# Side-chain replacements in a minibinder against valyl-tRNA synthetase

The binder covers a surface of alphaproteobacterial valyl-tRNA synthetase where a helix and neighbouring strands present hydrophobic side chains, bordered by charged ones.

Target sequence: MEINTVNPRDFQVIQGYGDGGFRISGQRHEGPVLVLPSRTLAWPVFDLAAATAESFSALADERPPIEVLLLGTGARMRTIAPSLRRALRDLYGVTVEVMDSGAACRTYNVLVAELRPVAAALLATGP

Starting binder, a 90-residue helical protein: SIDEIYERAVKKYVRKIKEKGLSSDSPNRRLYIILLELLTNFLYEKMKENEEALEEAARMSFEEIKEELRRRVKEKYPEKLELVEKILFS

The two are predicted to dock like this:
Amino acid sequence: MEINTVNPRDFQVIQGYGDGGFRISGQRHEGPVLVLPSRTLAWPVFDLAAATAESFSALADERPPIEVLLLGTGARMRTIAPSLRRALRDLYGVTVEVMDSGAACRTYNVLVAELRPVAAALLATGP
Amino acid sequence: SIDEIYERAVKKYVRKIKEKGLSSDSPNRRLYIILLELLTNFLYEKMKENEEALEEAARMSFEEIKEELRRRVKEKYPEKLELVEKILFS
């Protein structure tokens, strides 16, 4: 029998990242992903500069409502426009925390294990 | 395993950070999340070096961890340094 401390509840857990993708709850995902506690979605944002508030629209459907969005910007931390940050708060009620994608994966796992309504929007860390 | 050492160290130090009144549902939520980033970056860097380096980091006192976090805040989030001093070092 597997150790129950791995999955104390039925939420998504990020198990690995690299080589252009992520391993999440036992599945390999290629390219950018939007990770919610309930499910993981392909995220059609390959260039951070192209992201808009609509790029995050799956947040609107998550219950309980997401409070924190971790934005993983790839291999290195990059910034986002203040207008995008404001739009995400106004439309979805999320506070955005920006960091490199590896840090976002590790931080997501801590917060989701605390049963906090967190999501992670992740650019892949490279080739 | 090395992964178990990492996870246990993260849980231990996160608990100590929370004992300072920080949490994901507090007024200082942004600082808490920043400290989680910096803490897990530090421990992950040690894990990538080797198991012995991680074990040494896992045995650090919380005072030593606070110093490491302060150094990383000064470098990456200097605008938060005053708040870190107030919450972790007062």

The binder's second helix lies across target Val68, Val110 and Leu111, with target Glu67, Glu97, Arg106, Glu114 and Arg116 offering polar partners around them. Each round modifies the best design so far, called the template. All structures and effects on binding come from a model that predicts the complex and assesses its interface; none is measured.

## Round 1: p.Ser24Phe/p.Asn41Ser

With p.Ser24Phe/p.Asn41Ser, predicted affinity falls sharply. In the template, loop residue Ser24 hydrogen-bonds to target Arg116, and Asn41 in helix 2 to target Arg106. Phenylalanine lacks the hydroxyl and serine shortens the reach, but the variant cannot be placed reliably enough to establish a cause.

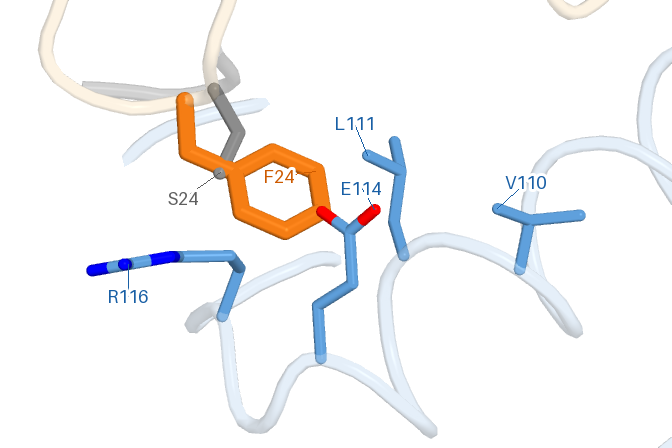
The p.Ser24Phe variant overlaid on the template pose, with the old side chain gray, the new one orange, and target Val110, Leu111, Glu114 and Arg116 blue. Only one of the repeated predictions is pictured each time, with dashes for its possible hydrogen bonds; the discussion ignores those that don't recur across predictions.

## Round 2: p.Leu36His/p.Thr40Asp

The pair p.Leu36His/p.Thr40Asp is predicted to be strongly deleterious. In helix 2, binder Leu36 rests against target Thr107, Val110 and Leu111, and binder Thr40 against target Arg106. No dependable complex emerges, possibly because burying polar histidine costs more than aspartate could gain beside the arginine.

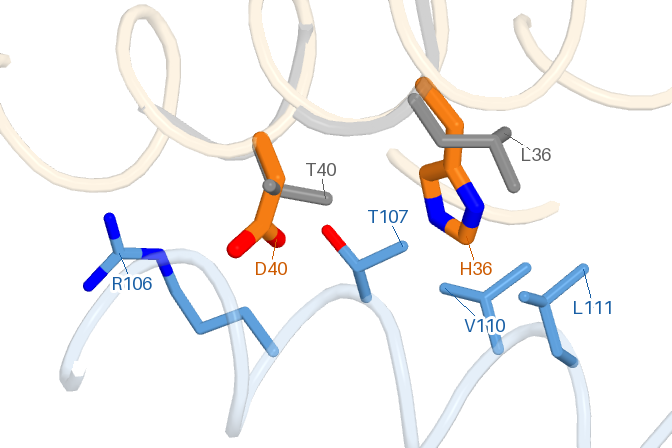
Overlay of p.Leu36His/p.Thr40Asp on the template pose, with target Arg106, Thr107, Val110 and Leu111.

## Round 3: p.Arg29Glu/p.Asn41His

The variant p.Arg29Glu/p.Asn41His ranks higher and becomes the template. Charge reversal at binder position 29, in helix 2, trades a salt bridge with target Glu67 and contacts with target Val68 and Thr95 for a salt bridge with target Arg116. Binder His41 only grazes target Arg106, which now hydrogen-bonds to binder Thr40. These new pairings may outweigh some packing lost on the target strands.

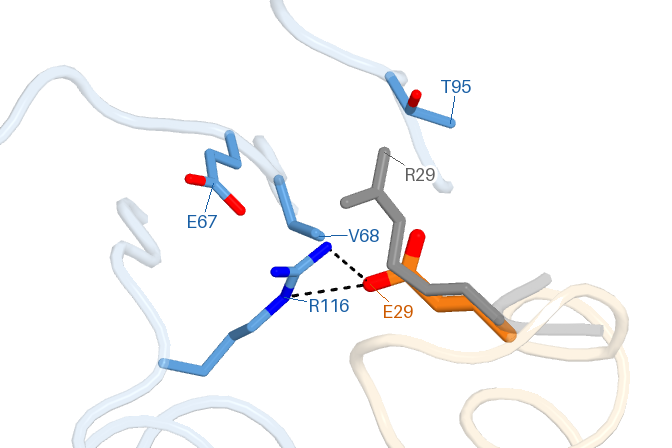
The p.Arg29Glu site with target Glu67, Val68, Thr95 and Arg116.

## Round 4: p.Glu29Ile/p.Ile33Tyr/p.His41Tyr

The modelled interaction gets weaker with p.Glu29Ile/p.Ile33Tyr/p.His41Tyr. In helix 2, binder Tyr33 retains target Glu97 and Leu111 as neighbours and adds Thr107, while binder Tyr41 leans on target Arg106. However, the salt bridges from binder positions 29 and 30 to target Arg116 and Glu97 disappear, which the added packing apparently fails to repay.

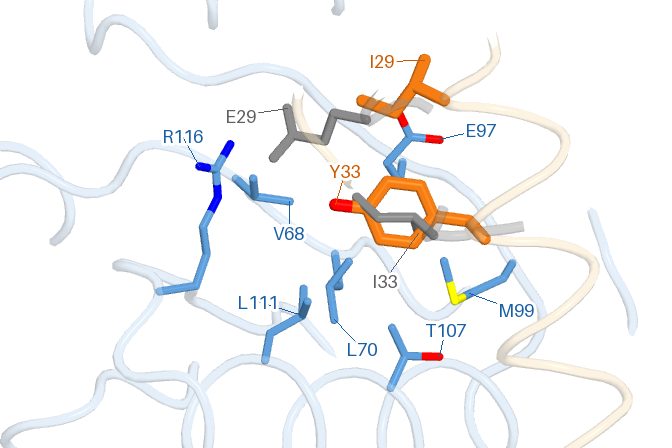
Replacements p.Glu29Ile/p.Ile33Tyr among target Val68, Glu97, Thr107, Leu111 and Arg116.

## Round 5: p.Val14Leu/p.Arg30Lys

The combination p.Val14Leu/p.Arg30Lys ranks far lower. Binder Val14, in helix 1, touches target Val110, and binder Arg30, in helix 2, pairs with target Glu97. Both replacements preserve chemical class, so exact shape may matter, although the complex is too uncertain to confirm this.

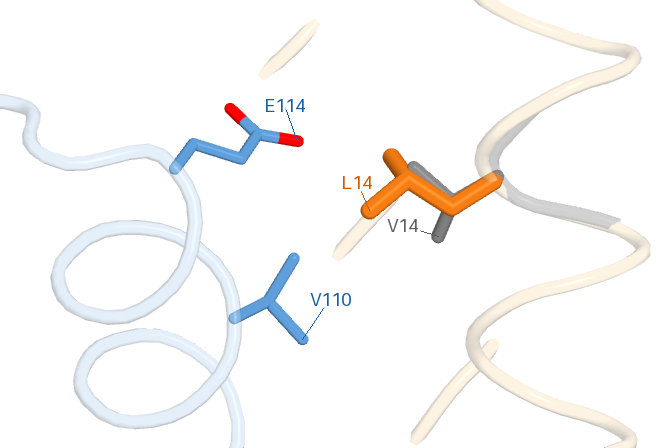
The p.Val14Leu variant superposed on the template pose, beside target Val110 and Glu114.

## Round 6: p.Asp25Asn/p.Tyr32Thr

Predicted affinity drops steeply with p.Asp25Asn/p.Tyr32Thr. Binder loop residue 25 gains a hydrogen bond to target Arg116, but helix 2 loses the hydrogen bond and packing between its Tyr32 and target Glu114. Threonine is probably too short to span that gap. Contacts from binder Leu36 to target Thr107 and the hydrogen bond from binder Thr40 also lapse.

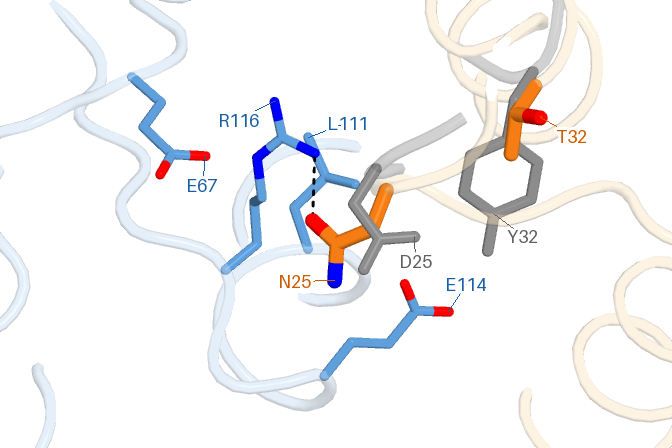
The p.Asp25Asn/p.Tyr32Thr sites with target Glu67, Leu111, Glu114 and Arg116.

## Round 7: p.Glu29Tyr/p.Thr40Ala/p.Val84Phe

Introducing p.Glu29Tyr/p.Thr40Ala/p.Val84Phe makes the modelled interaction much weaker. The binder gives up the carboxylate that pairs with target Arg116 and the threonine that bonds to target Arg106; its Val84, in helix 5, has no lasting target contact. The polar losses are plausible causes, but the variant's placement is unresolved.

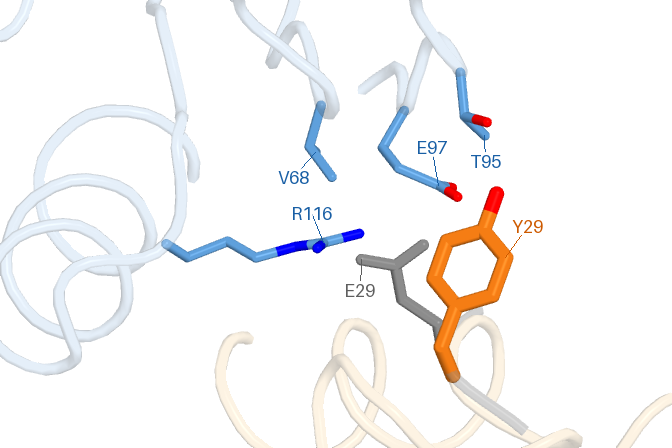
Overlay of p.Glu29Tyr on the template pose, near target Val68, Thr95, Glu97 and Arg116.

## Round 8: p.Tyr6Phe/p.Val14Ser

The replacements p.Tyr6Phe/p.Val14Ser are predicted to be highly deleterious. In binder helix 1, either ring at position 6 merely brushes target Arg106, while Ser14 loses valine's packing against target Val110. Binder Val10 takes up that contact, and helix 2 gains packing on the strands but loses interactions with target Tyr17, Arg106 and Thr107. These mixed changes do not clearly explain so large a decline.

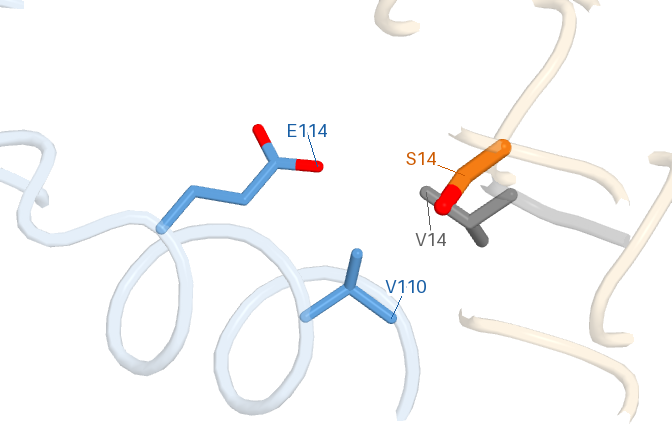
The p.Val14Ser site beside target Val110 and Glu114.

## Round 9: p.Lys18Gln/p.Glu37Arg

With p.Lys18Gln/p.Glu37Arg, the design ranks far below the template. Binder Glu37, in helix 2, lies against target Ala103 and near Asp100, so arginine could in principle relieve charge repulsion. Yet no reliable complex results, perhaps because arginine is too bulky, or because helix 1 loses the salt bridge from its Lys18 to target Glu114.

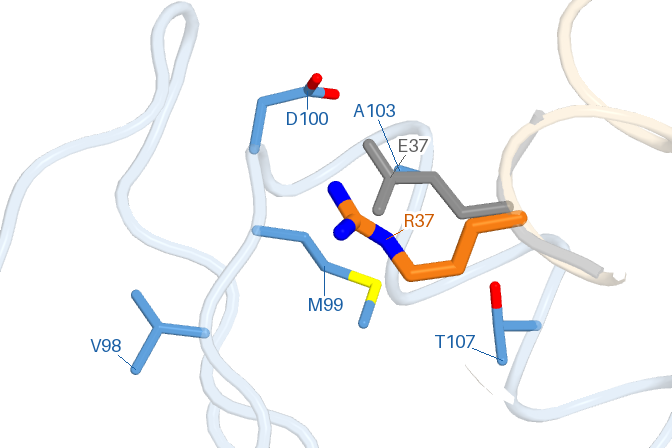
The p.Glu37Arg variant placed on the template pose, with target Met99, Asp100, Ala103 and Thr107.

## Round 10: p.Ser24His/p.Tyr32His/p.Tyr44Trp

A large fall in predicted affinity follows p.Ser24His/p.Tyr32His/p.Tyr44Trp. In the template, Ser24 contacts target Arg116, Tyr32 bonds to target Glu114, and Tyr44, in helix 2, sits against target Tyr17 and Arg106. With all these sites altered and no trustworthy arrangement predicted, their contributions cannot be separated.

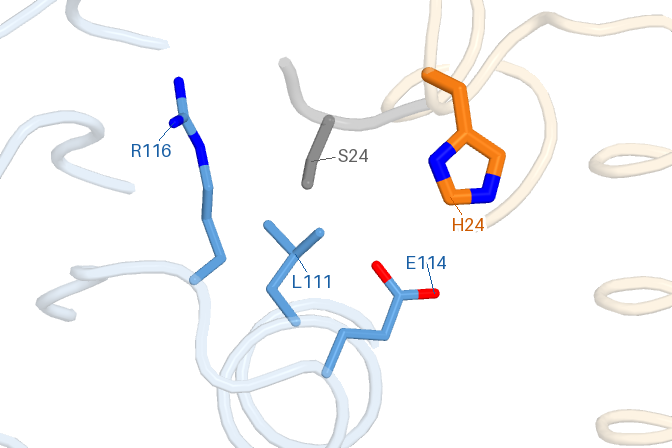
Overlay of p.Ser24His on the template pose, with target Leu111, Glu114 and Arg116.

## Round 11: p.Ser24Phe/p.His41Ser

The modelled interaction gets stronger with p.Ser24Phe/p.His41Ser, and both are carried forward. Whereas binder Ser24 reaches only target Arg116, the phenyl ring also covers target Glu67, Val68, Leu111 and Pro117, probably burying more nonpolar surface. Binder Ser41 hydrogen-bonds to target Arg106, and packing on the strands returns, although binder Glu29 loses its salt bridge.

This variant differs from that of round 1 only in having glutamate at position 29, so the predicted value of Phe24 and Ser41 depends on their background.

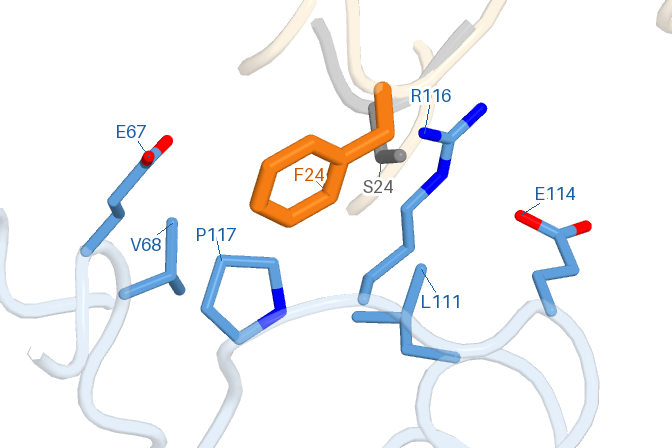
The p.Ser24Phe site among target Glu67, Val68, Leu111, Arg116 and Pro117.

## Round 12: p.Lys18Thr/p.Tyr32Leu

The variant p.Lys18Thr/p.Tyr32Leu ranks lower. Binder Lys18 and Tyr32 both engage target Glu114, whereas neither new side chain holds a target contact. Binder Phe24 picks up target Glu114 but leaves Val68 and Pro117. Ring packing seems a poor substitute for a positive charge and a hydroxyl beside this carboxylate.

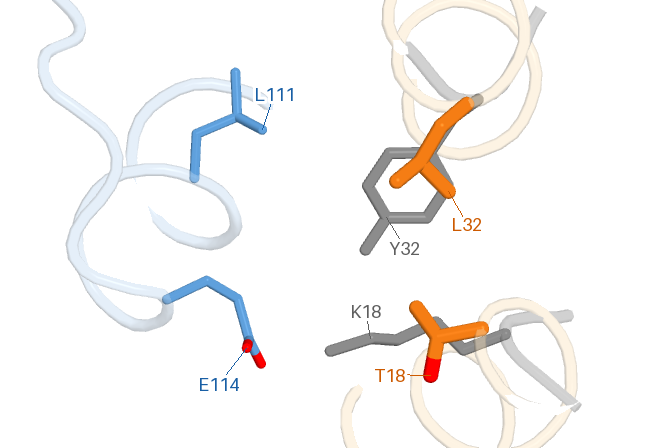
Replacements p.Lys18Thr/p.Tyr32Leu with target Leu111 and Glu114.

## Round 13: p.Tyr32Gln/p.Thr40Tyr

For p.Tyr32Gln/p.Thr40Tyr, predicted affinity falls a long way. Glutamine can donate a hydrogen bond but may not reach target Glu114 as binder Tyr32 does, and a ring at binder position 40 may crowd target Arg106. Both ideas remain tentative without a credible bound structure.

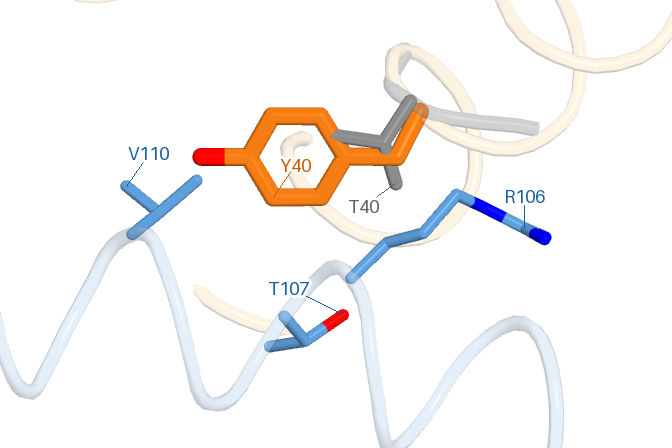
The p.Thr40Tyr variant superposed on the template pose, with target Arg106, Thr107 and Val110.

## Round 14: p.Thr40Trp/p.Ser41Trp

The double replacement p.Thr40Trp/p.Ser41Trp is predicted to be severely deleterious. Binder Thr40 and Ser41 meet target Arg106 through packing and a hydrogen bond, respectively. Adjacent indole rings probably need more room than this site offers, and the model finds no convincing fit.

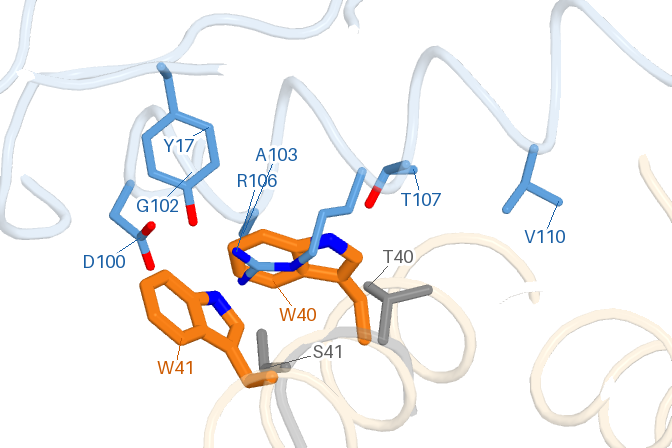
Overlay of p.Thr40Trp/p.Ser41Trp on the template pose, near target Tyr17, Asp100, Ala103 and Arg106.

## Round 15: p.Ile33Trp/p.Thr40Tyr

With p.Ile33Trp/p.Thr40Tyr, the modelled interaction weakens. The binder also changes pose: its residue 33 leaves target Val68 and Glu97 for Phe46 and Ala124. Its residue 40 leaves target Arg106 for Ala42, Pro44, Phe46 and the backbone of Glu30. This relocation suggests that the original site accommodates the pair of rings poorly.

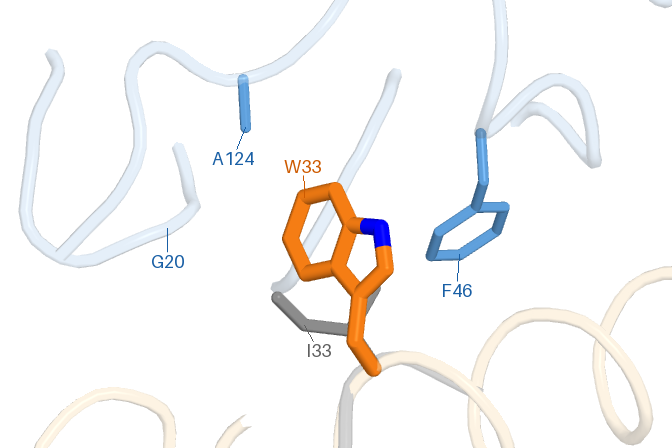
The p.Ile33Trp site with target Gly20, Phe46 and Ala124, the template binder being overlaid on the new pose.

## Round 16: p.Glu29Arg/p.Glu56Lys/p.Ile65Met

Predicted affinity rises with p.Glu29Arg/p.Glu56Lys/p.Ile65Met, giving a new template. Binder Glu29 only skims target Val68, whereas arginine restores the salt bridge to target Glu67. Binder positions 56 and 65, in helices 3 and 4, make no persistent target contact before or after.

The salt bridge is an attractive explanation, but Lys56 and Met65 are all that separate this design from the poorly ranked variant of round 1. Direct contacts do not account for that difference.

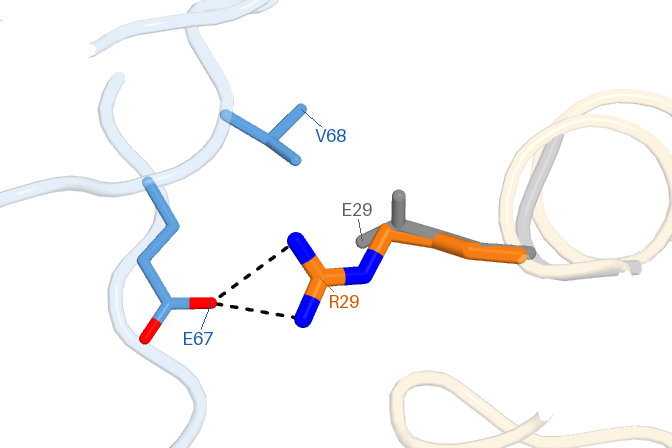
The p.Glu29Arg site beside target Glu67 and Val68.

## Round 17: p.Tyr32Lys/p.Thr40Gln

The pair p.Tyr32Lys/p.Thr40Gln ranks much lower. Lysine could pair with target Glu114 but lacks the rigidity of binder Tyr32, and glutamine is longer than the threonine resting on target Arg106. Suitable polarity alone appears insufficient, although the bound geometry is uncertain.

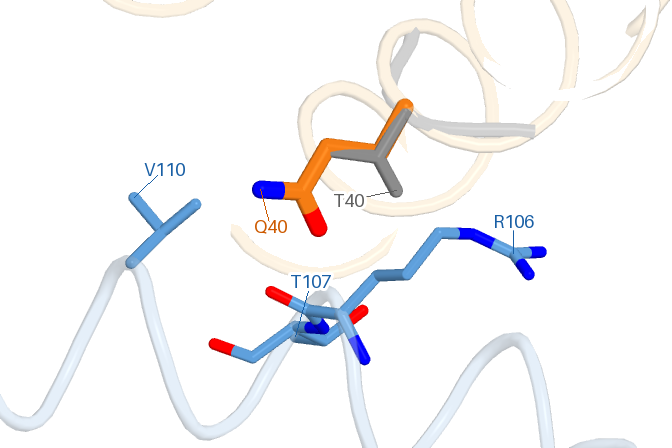
The p.Thr40Gln variant placed on the template pose, with target Arg106, Thr107 and Val110.

## Round 18: p.Ile33Lys/p.Lys76Ala

The modelled interaction becomes far weaker with p.Ile33Lys/p.Lys76Ala. Binder Ile33 nestles against target Val68 and Glu97, while binder Lys76, in helix 4, scarcely reaches target Met77 and Asp100. Partly burying a charge at position 33 is a plausible penalty, but no well-defined complex is available to check it.

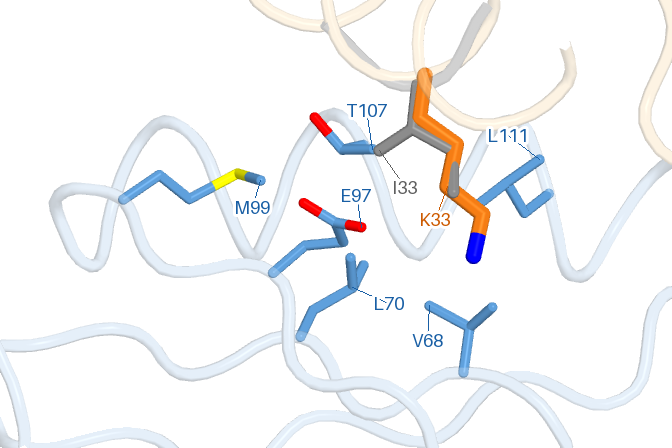
Overlay of p.Ile33Lys on the template pose, among target Val68, Leu70, Glu97, Met99 and Leu111.

## The resulting design: p.Ser24Phe/p.Asn41Ser/p.Glu56Lys/p.Ile65Met

The round 16 design is the best overall. It ranks far above the start and has a confidently predicted interface.

Final sequence: SIDEIYERAVKKYVRKIKEKGLSFDSPNRRLYIILLELLTSFLYEKMKENEEALEKAARMSFEEMKEELRRRVKEKYPEKLELVEKILFS

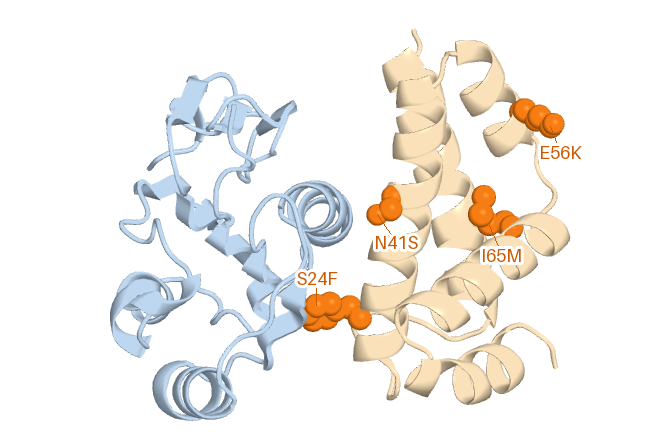
The whole final complex, with the target pale blue, the binder pale orange and side chains differing from the start as orange spheres.

## What the target wants from a binder

The predictions favor medium-sized aliphatic side chains at the centre, with binder Ile33 on target Val68 and Glu97, and binder Leu36 on target Val110 and Leu111. In a suitable background, binder Phe24 extends this packing to target Arg116 and Pro117.

At the rim, they favor binder Lys18 and Tyr32 facing target Glu114, and salt bridges from binder Asp25, Arg29 and Arg30 to target Arg116, Glu67 and Glu97, respectively, although the preferred charge at position 29 varies with context. Target Arg106 is best served by the binder's compact, polar Thr40 and Ser41, with Tyr44 alongside.

Because replacements come in groups, preferences at single positions remain inferences. With that caution, the predictions argue against replacing binder Tyr32 or Thr40, removing the charge of Lys18, placing polar or charged groups at positions 33 and 36, or fitting large rings at positions 33 and 40.